# Mutating an antibody against a DUF1007 family protein

The target is a DUF1007 family protein from Rhodospirillales: MIRRFAAITLALSCLVAAQPAAAHPHVFIDNRVTFVFDGGKVTALRLHWVFDEIFSDSLLGQFDADGDGTFDKLESGAVGEGVLPNLQMFNYFTYIWIDGKQLDPIKPTDFIASADDARMVTFQMKVPLPQPVDPRTAAVAAEIYDREYYVQVDLAQQDPVLLENADGVPCSTMVRDDTESAYFGGVIIPQEISLQCRQ

The starting antibody Fv, numbered sequentially along each chain: VH: EVKLEESGGGLVQPGGSMKLSCAASGFTFSRYSMNWVRQSPEKGLEWVAEIRSKRQNYAIYYAESVKERFTILRDDSKSSVYLQMNSLRAEDTGIYYCSRLLLGEIFLTQRGQAVWGAGTTVTVSS VL: DIQMTQSPTSLSASVGETVTITCRTSENVILLLTWYQQKQGKSPQVLVYNANNLMDGVPSRFSGSGSGTQYSLKINSLQPEDFGTYYCQHNFDPPVTFGGGTKLEIK

Predicted complex (target, then binder):
């Protein structure tokens, strides 16, 4: 048992059966991310998650007490109280780097759960940065994904990354595949979002 | 109050047939997957079959041990799930529970946790 | 199918003792593990969900822990009402499967 590199999996580490039997997720999130600015500096990320139909029905079944297919303010609060502790165990699927150093821990705020006329459930939440960051002098990047691949998080087809309150800020958004963080034999490749700014 | 109530168990000879019923109340039945789970002294708890919601196209899954002998059915208008059991064998003997079991519990809360009926006993004996 | 290996099969302990029941899974179930308590003649009742979350009304002397393929249920300061059979179940992927059970006898 001498191969300490990838050869352990090659040399029958747990034999051929060590691979995930099916690298298929059970929950799907359509994700949109906003960089929130104040005074030319990033102060937070805002997350907007739309759940698949199956999981949306489960959340409505648990929390839509009057069956009208929506969440009122009290029901939205109850959803947050119910799900945020579970999400914390998975770091809210959210990984943020400032100059290559990961923020840990993160503490989402302003949680809102809602549902549309098609009974698709949306979570919105804000992830404050500990201090405002000038993206012209410090690199800001994030990835939103489940490292266990139980949940698949896809960036939205339209306007996946937005800027808020960024008038006159010389920054644009950038999305790339983070192939260096690929896992499950390269099947799962996180998408990194970042800001690209002129000095 | 969420409630599940099974019926239809009893004594049956090997090779015989039996139909179990489960009546549900206290939740929106059509939104949930429903399951049958059985229990015997030899095998403990053993999942038998699942039928998913209308939104999931009523997809059906069976344990290998019962495949092609058992049929799970649901009637959303009656908030009921059924298990038709054919070609019964001695090893099918046990207590059969109807259950609302959900997968994907990473986001499910205490409210979404499994609910079980009281069970109905099936005895397959010559 | 994910195999669930539960140990011990049976356990005898005195009131006031601390016991631990273990559940090993053949695959990583990523904390999607449920502990049930079953009293004689009753259906199983959820005790712990998502590996370490207690259902409301469950005494704090119960706790769940673990990750990956190794999970435990711990009962501190056993009480007479804790007698019964305990099962683990994964909620990761169909088919759901159960541990073989642990019969806890209080003496």
């Amino acid at each position: 048992m001498i191969r300490r590199f990838a050869a352990i999996t090659l040399a029958l580490s747990c034999l051929v059966a060590a691979q995930p039997a099916a690298a298929h997720p059970h929950v799907f999130i359509d994700n949109r991310v906003t960089f929130v600015f104040d005074g030319g500096k990033v102060t937070a990320l805002r997350l907007h998650w739309v759940f698949d139909e199956i999981f949306s029905d489960s959340l409505l079944g648990q929390f839509d007490a009057d069956g009208d297919g929506t969440f009122d303010k009290l029901e939205s609060g109850a959803v947050g109280e119910g799900v945020l502790p579970n999400l914390q165990m998975f770091n809210y699927f959210t990984y943020i780097w400032i100059d290559g150093k990961q923020l840990d821990p993160i503490k989402p705020t302003d949680f809102i759960a809602s549902a549309d006329d098609a009974r698709m459930v949306t979570f919105q939440m804000k992830v404050p940065l500990p201090q405002p960051v000038d993206p012209r002098t410090a690199a800001v990047a994030a990835e939103i994904y489940d490292r266990e691949y139980y949940v698949q998080v896809d960036l939205a087809q339209q306007d996946p990354v937005l800027l808020e309150n960024a008038d006159g800020v010389p920054c644009s958004t950038m999305v790339r595949d983070d192939t260096e963080s690929a896992y499950f034999g390269g099947v799962i490749i996180p998408q990194e979002i970042s800001l690209q700014c002129r000095q | 109050e969420v409630k599940l109530e099974e019926s239809g168990g009893g004594l049956v000879q090997p090779g015989g047939s039996m139909k179990l019923s489960c009546a549900a109340s206290g939740f929106t039945f059509s939104r949930y997957s429903m399951n049958w789970v059985r229990q015997s002294p030899e095998k403990g708890l053993e999942w038998v079959a699942e039928i998913r919601s209308k939104r999931q196209n009523y997809a059906i899954y069976y344990a290998e041990s019962v495949k092609e002998r058992f049929t799970i059915l649901r009637d959303d208008s009656k908030s009921s799930v059924y298990l038709q059991m054919n070609s019964l064998r001695a090893e099918d003997t046990g207590i059969y529970y109807c259950s609302r079991l959900l997968l994907g519990e990473i986001f499910l809360t205490q409210r979404g946790q499994a609910v079980w009926g009281a069970g109905t006993t099936v005895t397959v004996s010559s | 199918d994910i195999q669930m290996t539960q140990s011990p099969t049976s356990l005898s302990a005195s009131v006031g003792e601390t016991v631990t029941i273990t559940c090993r899974t053949s695959e990583n179930v990523i904390l999607l593990l449920t502990w049930y308590q079953q009293k004689q003649g009753k259906s199983p009742q959820v005790l712990v969900y998502n590996a370490n979350n207690l259902m409301d009304g469950v005494p704090s002397r119960f706790s769940g822990s673990g990750s990956g393929t190794q999970y435990s249920l711990k009962i501190n300061s056993l009480q007479p009402e804790d007698f019964g059979t305990y099962y683990c179940q994964h909620n990761f992927d169909p088919p759901v499967t159960f541990g073989g059970g642990t019969k806890l006898e209080i003496k």

All structures and binding effects described here are computed, and none has been measured.

## Heavy-chain G112→Y

Heavy-chain G112→Y makes a poorer predicted binder than the starting design, our first baseline. The backbone of this CDR-H3 glycine hydrogen-bonds to Q62 on a target helix. With tyrosine there, the antibody cannot be placed reliably. A bulky ring may not fit where the loop runs so close to the helix, and glycine stays.

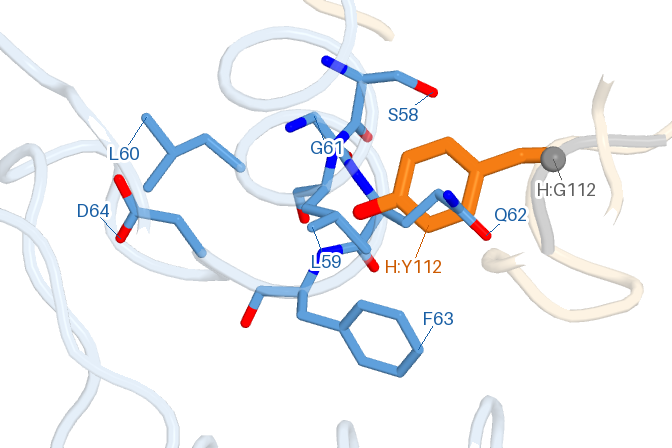
Heavy-chain G112→Y laid onto the baseline pose near target Q62 and F63, with the old residue in gray, the new in orange and target residues in blue. These views use one predicted model apiece and draw its polar contacts as dashes; the text follows the consensus of the predictions, so the two can differ.

## Light-chain N53→V

Light-chain N53→V is predicted to be tolerated, with little change either way. Valine cannot make the hydrogen bond that this CDR-L2 asparagine offers target N86. Light-chain N50 bonds to N86 instead, which may offset the loss. The baseline is unchanged.

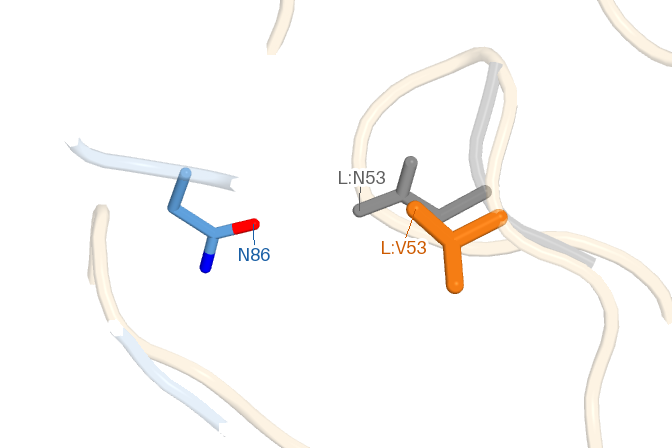
Light-chain N53→V beside target N86.

## Heavy-chain R55→L + I106→P

With heavy-chain R55→L + I106→P, predicted binding is stronger. In CDR-H2, arginine forms salt bridges with target E53 and D57, while leucine makes nonpolar contact with E53 and I54. In CDR-H3, proline keeps isoleucine's contacts with target F90, F93 and V151 and adds Y150, but loses a backbone hydrogen bond to N86.

Elsewhere, light-chain N50 gains a bond to target N86, while the backbones of heavy-chain T109 and light-chain F92 release target Q62 and H26. Better nonpolar fit may outweigh the lost polar contacts, though neither mutation can be credited alone. This mutant becomes the baseline.

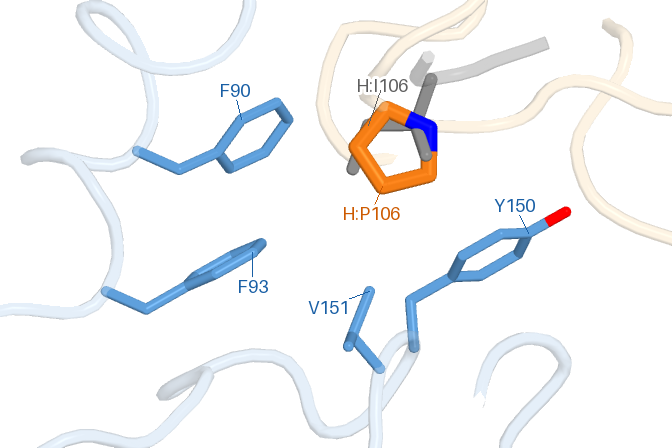
Heavy-chain I106→P among target F90, F93, Y150 and V151.

## Heavy-chain R31→H + light-chain L32→K

Heavy-chain R31→H + light-chain L32→K is predicted to be severely damaging. In the baseline, the CDR-H1 arginine forms a salt bridge with target D57, despite the like charge of target R119 nearby. The CDR-L1 leucine rests against target Y150.

The mutant has no dependable pose. Histidine is shorter and mostly neutral, and lysine brings charge to a nonpolar contact, so either could be responsible. Both are dropped.

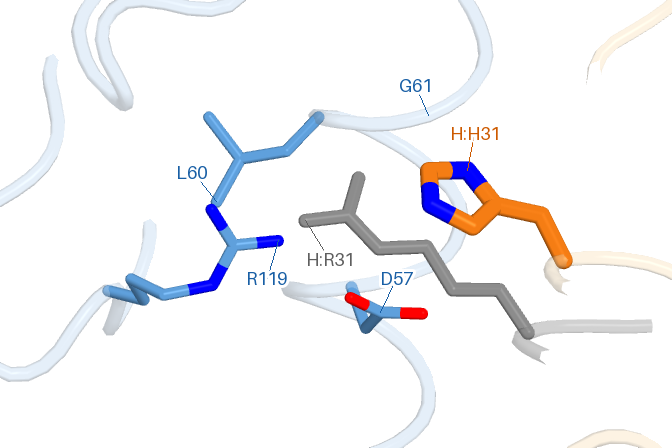
Heavy-chain R31→H near target D57, G61 and R119.

## Heavy-chain E105→Y

Heavy-chain E105→Y gives a much better predicted binder. This CDR-H3 glutamate lies against target F55, an unpromising partner for a carboxylate. Tyrosine keeps that contact and also reaches target V27.

Its neighbors adjust: heavy-chain F107 gains target V27, N86 and F90 while leaving F51, and heavy-chain P106 leaves target F93 and V151. The likely lesson is that this hydrophobic patch prefers a ring to a charge that must shed its water. The tyrosine joins the baseline.

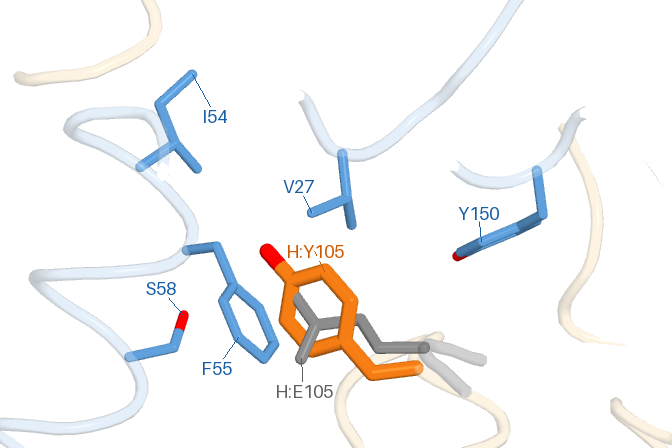
Heavy-chain E105→Y with target V27, I54, F55, S58 and Y150.

## Heavy-chain R111→F + light-chain N28→S

Predicted binding is far weaker for heavy-chain R111→F + light-chain N28→S. The CDR-H3 arginine lies along target Q62 and F63 and bonds to Q62 through its backbone. Phenylalanine retains only the packing against Q62. In CDR-L1, the shorter serine loses asparagine's hydrogen bond to target E148.

Heavy-chain L108 gains target F55, but light-chain I30 loses target F90. Weakening separate parts of the interface at once may explain the drop, and neither mutation is kept.

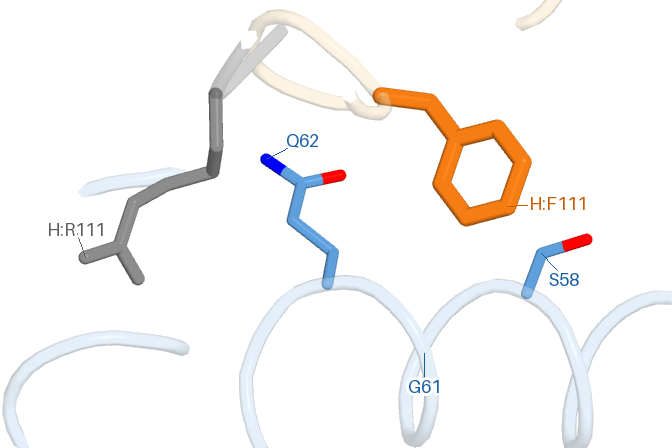
Heavy-chain R111→F near target S58, G61 and Q62, with the baseline laid onto the mutant's pose.

## Heavy-chain L55→Y + P106→Q + L108→R

The heavy-chain mutant L55→Y + P106→Q + L108→R is a much poorer predicted binder. It also adopts a different pose. Position 55 moves from target E53, I54 and D57 to P25, F28 and Q152. Position 106 abandons target F90 and Y150 for I54 and the backbone of H26. Arginine at 108 finds no lasting partner, where leucine touched target L59 and F63.

Putting polar groups at hydrophobic CDR-H3 contacts plausibly undermines the original fit, but the three effects cannot be separated. The baseline stands.

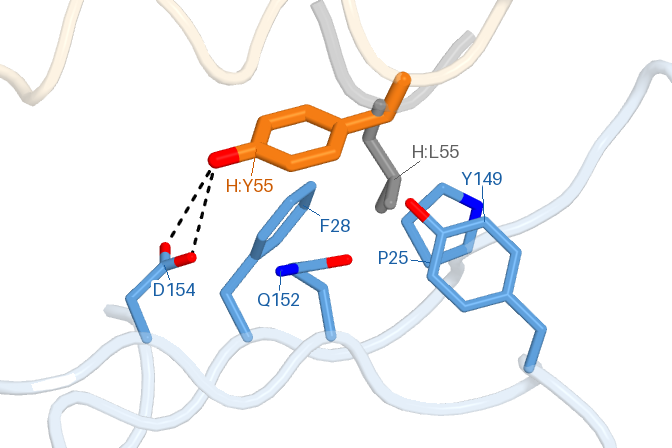
Heavy-chain L55→Y near target P25, F28 and Q152, with the baseline laid onto the mutant's pose.

## Heavy-chain Q56→E

Heavy-chain Q56→E weakens predicted binding. Glutamine and glutamate both touch target I54 from CDR-H2, so the contacts do not explain the result. The added negative charge may be unwelcome on a helix that also carries target E53 and D57. Glutamine remains in the baseline.

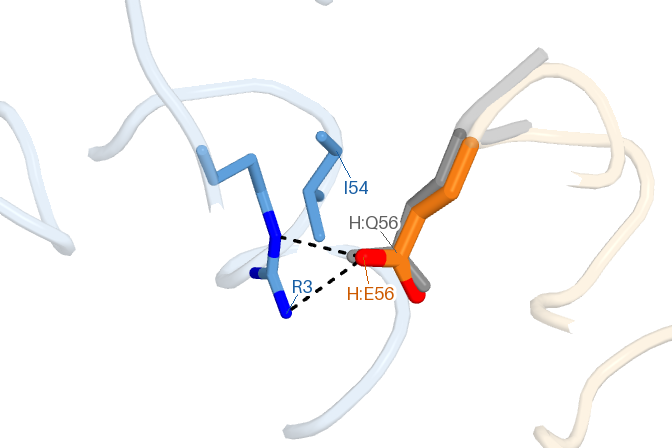
Heavy-chain Q56→E with target R3 and I54.

## Heavy-chain Q56→E + T109→Q + R111→K

Together, heavy-chain Q56→E + T109→Q + R111→K are predicted to be advantageous. Position 56 still touches target I54. Like threonine, glutamine at 109 hydrogen-bonds to target G82 and N86. It loses the side-chain bond to G82 but adds a backbone bond to target Q62. Lysine at 111 only grazes Q62, giving up arginine's backbone bond and its contact with target F63. The heavy-chain P106 backbone also gains a bond to target N86.

Since Q56→E alone is unfavorable, the benefit probably comes from one or both CDR-H3 mutations, perhaps by reseating the loop. All three enter the baseline.

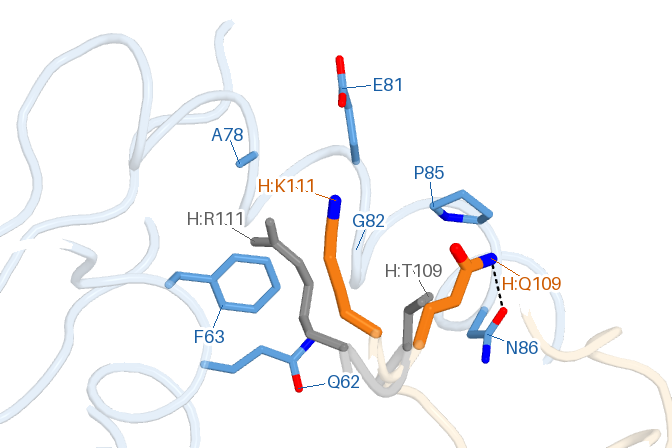
Heavy-chain T109→Q and R111→K near target Q62, F63, G82 and N86.

## Heavy-chain Y32→H + L103→P

Heavy-chain Y32→H + L103→P yields a poorer predicted binder. Position 32, in CDR-H1, has no consistent target contact with either side chain. In CDR-H3, leucine brushes target S58 and proline does not. Further along the loop, heavy-chain Q109 loses its bond to target N86. Proline's restricted backbone could be distorting the loop, although this pair alone cannot show that. Neither is adopted.

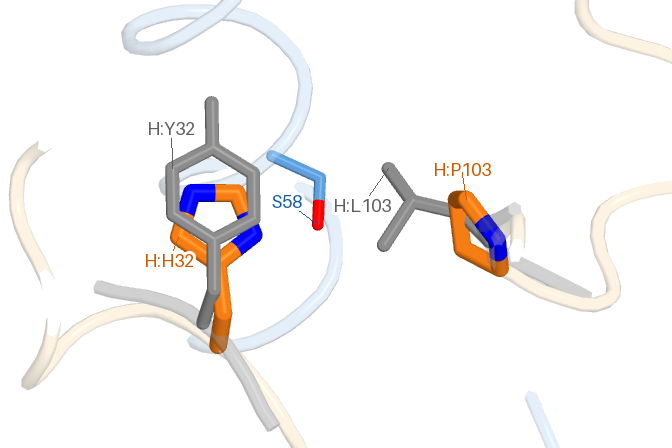
Heavy-chain L103→P and Y32→H, with target S58.

## Heavy-chain L103→P + G104→V

For heavy-chain L103→P + G104→V, predicted binding is much weaker. Proline again loses target S58. Valine only skims target Y150, to which the glycine backbone was hydrogen-bonded.

Heavy-chain Y105 and L108 gain target Y150 and L59, respectively, but light-chain I30 and L31 both lose target F90, and heavy-chain R31 loses its packing against target D57. The larger drop than in the previous mutant suggests that branched valine cannot reproduce glycine's backbone geometry. The baseline keeps both of its residues.

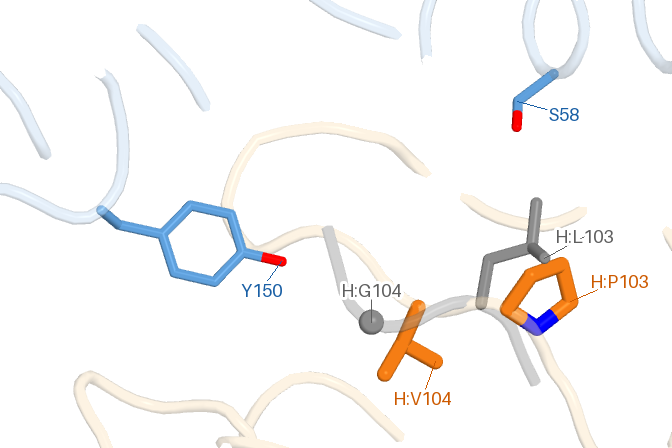
Heavy-chain G104→V and L103→P near target S58 and Y150.

## Heavy-chain F107→Y + light-chain N28→R

The prediction for heavy-chain F107→Y + light-chain N28→R is that it is highly damaging. The phenylalanine sits in a largely hydrophobic pocket formed by target V27, F55, N86, L87, F90, F93 and V151. Tyrosine leaves V27, F55 and N86, touches Y150 and hydrogen-bonds to D146. Light-chain R28 turns the hydrogen bond with target E148 into a salt bridge.

Meanwhile, heavy-chain Q109 and light-chain N53 lose their bonds to target N86, and heavy-chain R31 packs less against target D57. The hydroxyl may pull the ring out of position, though the arginine could also contribute. The new polar contacts do not rescue this mutant, and it is set aside.

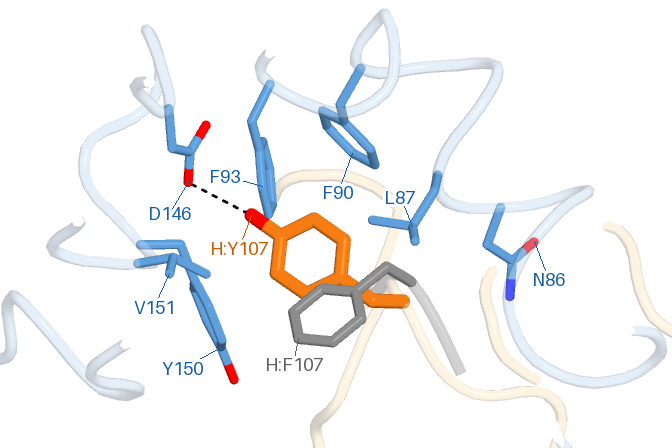
Heavy-chain F107→Y among target L87, F90, F93, D146, Y150 and V151.

## Light-chain I30→L + N53→V

Light-chain I30→L + N53→V is a poorer predicted binder. In CDR-L1, leucine keeps isoleucine's contacts with target E148 and Y150 but misses F90. Valine again loses the bond to target N86, this time with no replacement appearing.

Light-chain L31 and L32 lose target F90 and Y150, respectively, while heavy-chain Y105 and F107 pick up Y150. N53→V was tolerated on an earlier baseline, which tentatively points to isoleucine's shape as important. Both mutations are discarded.

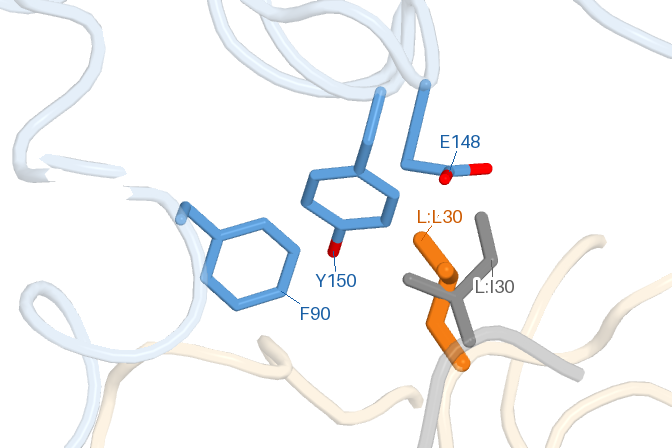
Light-chain I30→L beside target F90, E148 and Y150.

## Heavy-chain Y32→H

On its own, heavy-chain Y32→H leaves predicted binding about the same. Neither ring holds a target contact. Next door, heavy-chain R31 trades packing against target D57 for a hydrogen bond to its backbone. This makes L103→P the likelier cause of the earlier loss with Y32→H + L103→P. The baseline keeps tyrosine.

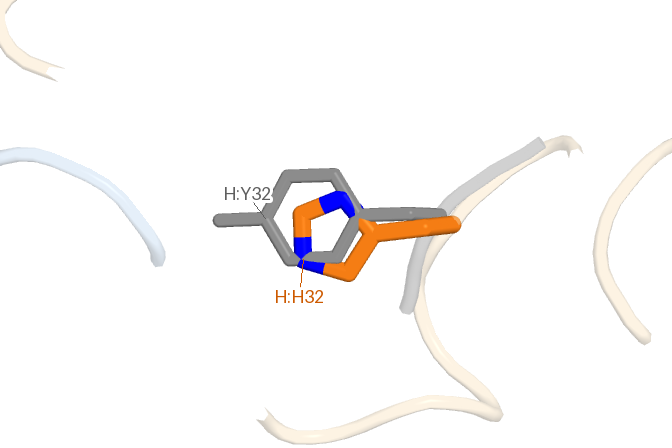
Heavy-chain Y32→H, with no target residue close enough to be drawn.

## Heavy-chain Y32→H + light-chain V96→I

Heavy-chain Y32→H + light-chain V96→I is predicted to be tolerated, without a clear gain. Neither position engages the target steadily, before or after, and heavy-chain R31 makes the same trade at target D57. An extra carbon in this part of CDR-L3 seems to matter little, and the baseline stays.

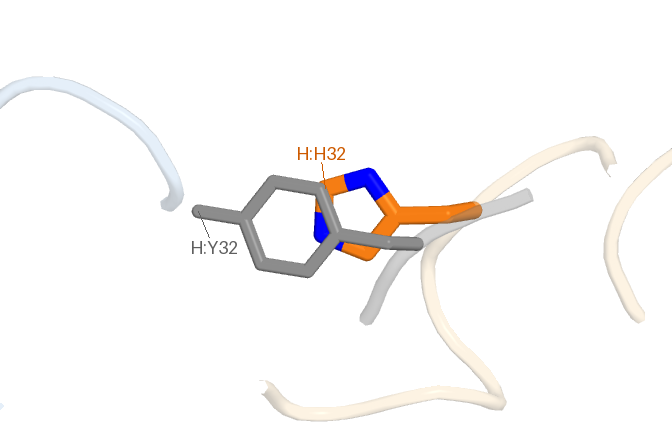
Heavy-chain Y32→H in the double mutant, with no target residue near enough to show.

## What the predictions favor

The best design carries heavy-chain R55→L + Q56→E + E105→Y + I106→P + T109→Q + R111→K and the original light chain. It is a far better predicted binder than the start, with a confidently modelled interface.

Its sequence: VH: EVKLEESGGGLVQPGGSMKLSCAASGFTFSRYSMNWVRQSPEKGLEWVAEIRSKLENYAIYYAESVKERFTILRDDSKSSVYLQMNSLRAEDTGIYYCSRLLLGYPFLQQKGQAVWGAGTTVTVSS VL: DIQMTQSPTSLSASVGETVTITCRTSENVILLLTWYQQKQGKSPQVLVYNANNLMDGVPSRFSGSGSGTQYSLKINSLQPEDFGTYYCQHNFDPPVTFGGGTKLEIK

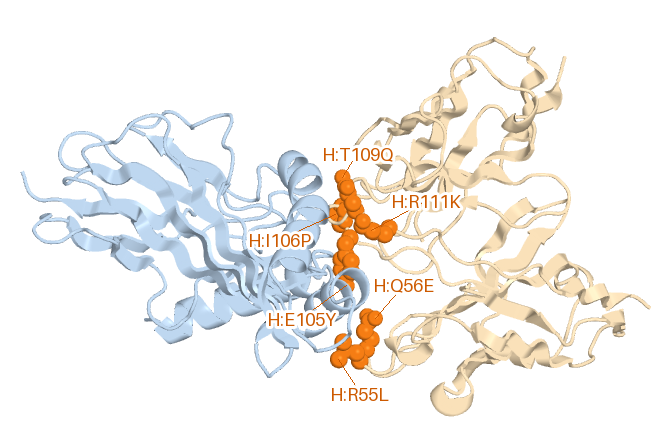
The final complex, with the target in pale blue, the antibody in pale orange and the side chains that differ from the start as orange spheres.

Above all, the predictions favor a hydrophobic CDR-H3 tip. Heavy-chain Y105, the clearest single improvement, covers target V27 and F55 and hydrogen-bonds to S58 in the final model. Heavy-chain F107 fills the pocket around target L87, F90 and F93, flanked by P106 against target F90 and Y150 and L108 against target F63. Nonpolar light-chain I30, L31 and L32 extend the cover over target M89, F90 and Y150, and heavy-chain L55 suits the helix around target I54.

Around that core, the favored design has well-placed polar partners: heavy-chain R31 for target D57, heavy-chain Q109 for target Q62, G82 and N86, and light-chain N28 for target E148. Glycine is preferred at heavy-chain 104 and 112.

The predictions argue against charge or extra polarity in the hydrophobic core, bulk at those glycines, and proline at heavy-chain 103, though most of this evidence comes from combined mutations. Heavy-chain E56 is carried along without evidence that it helps. A new salt bridge or hydrogen bond is no guarantee of stronger predicted binding when the surrounding packing shifts.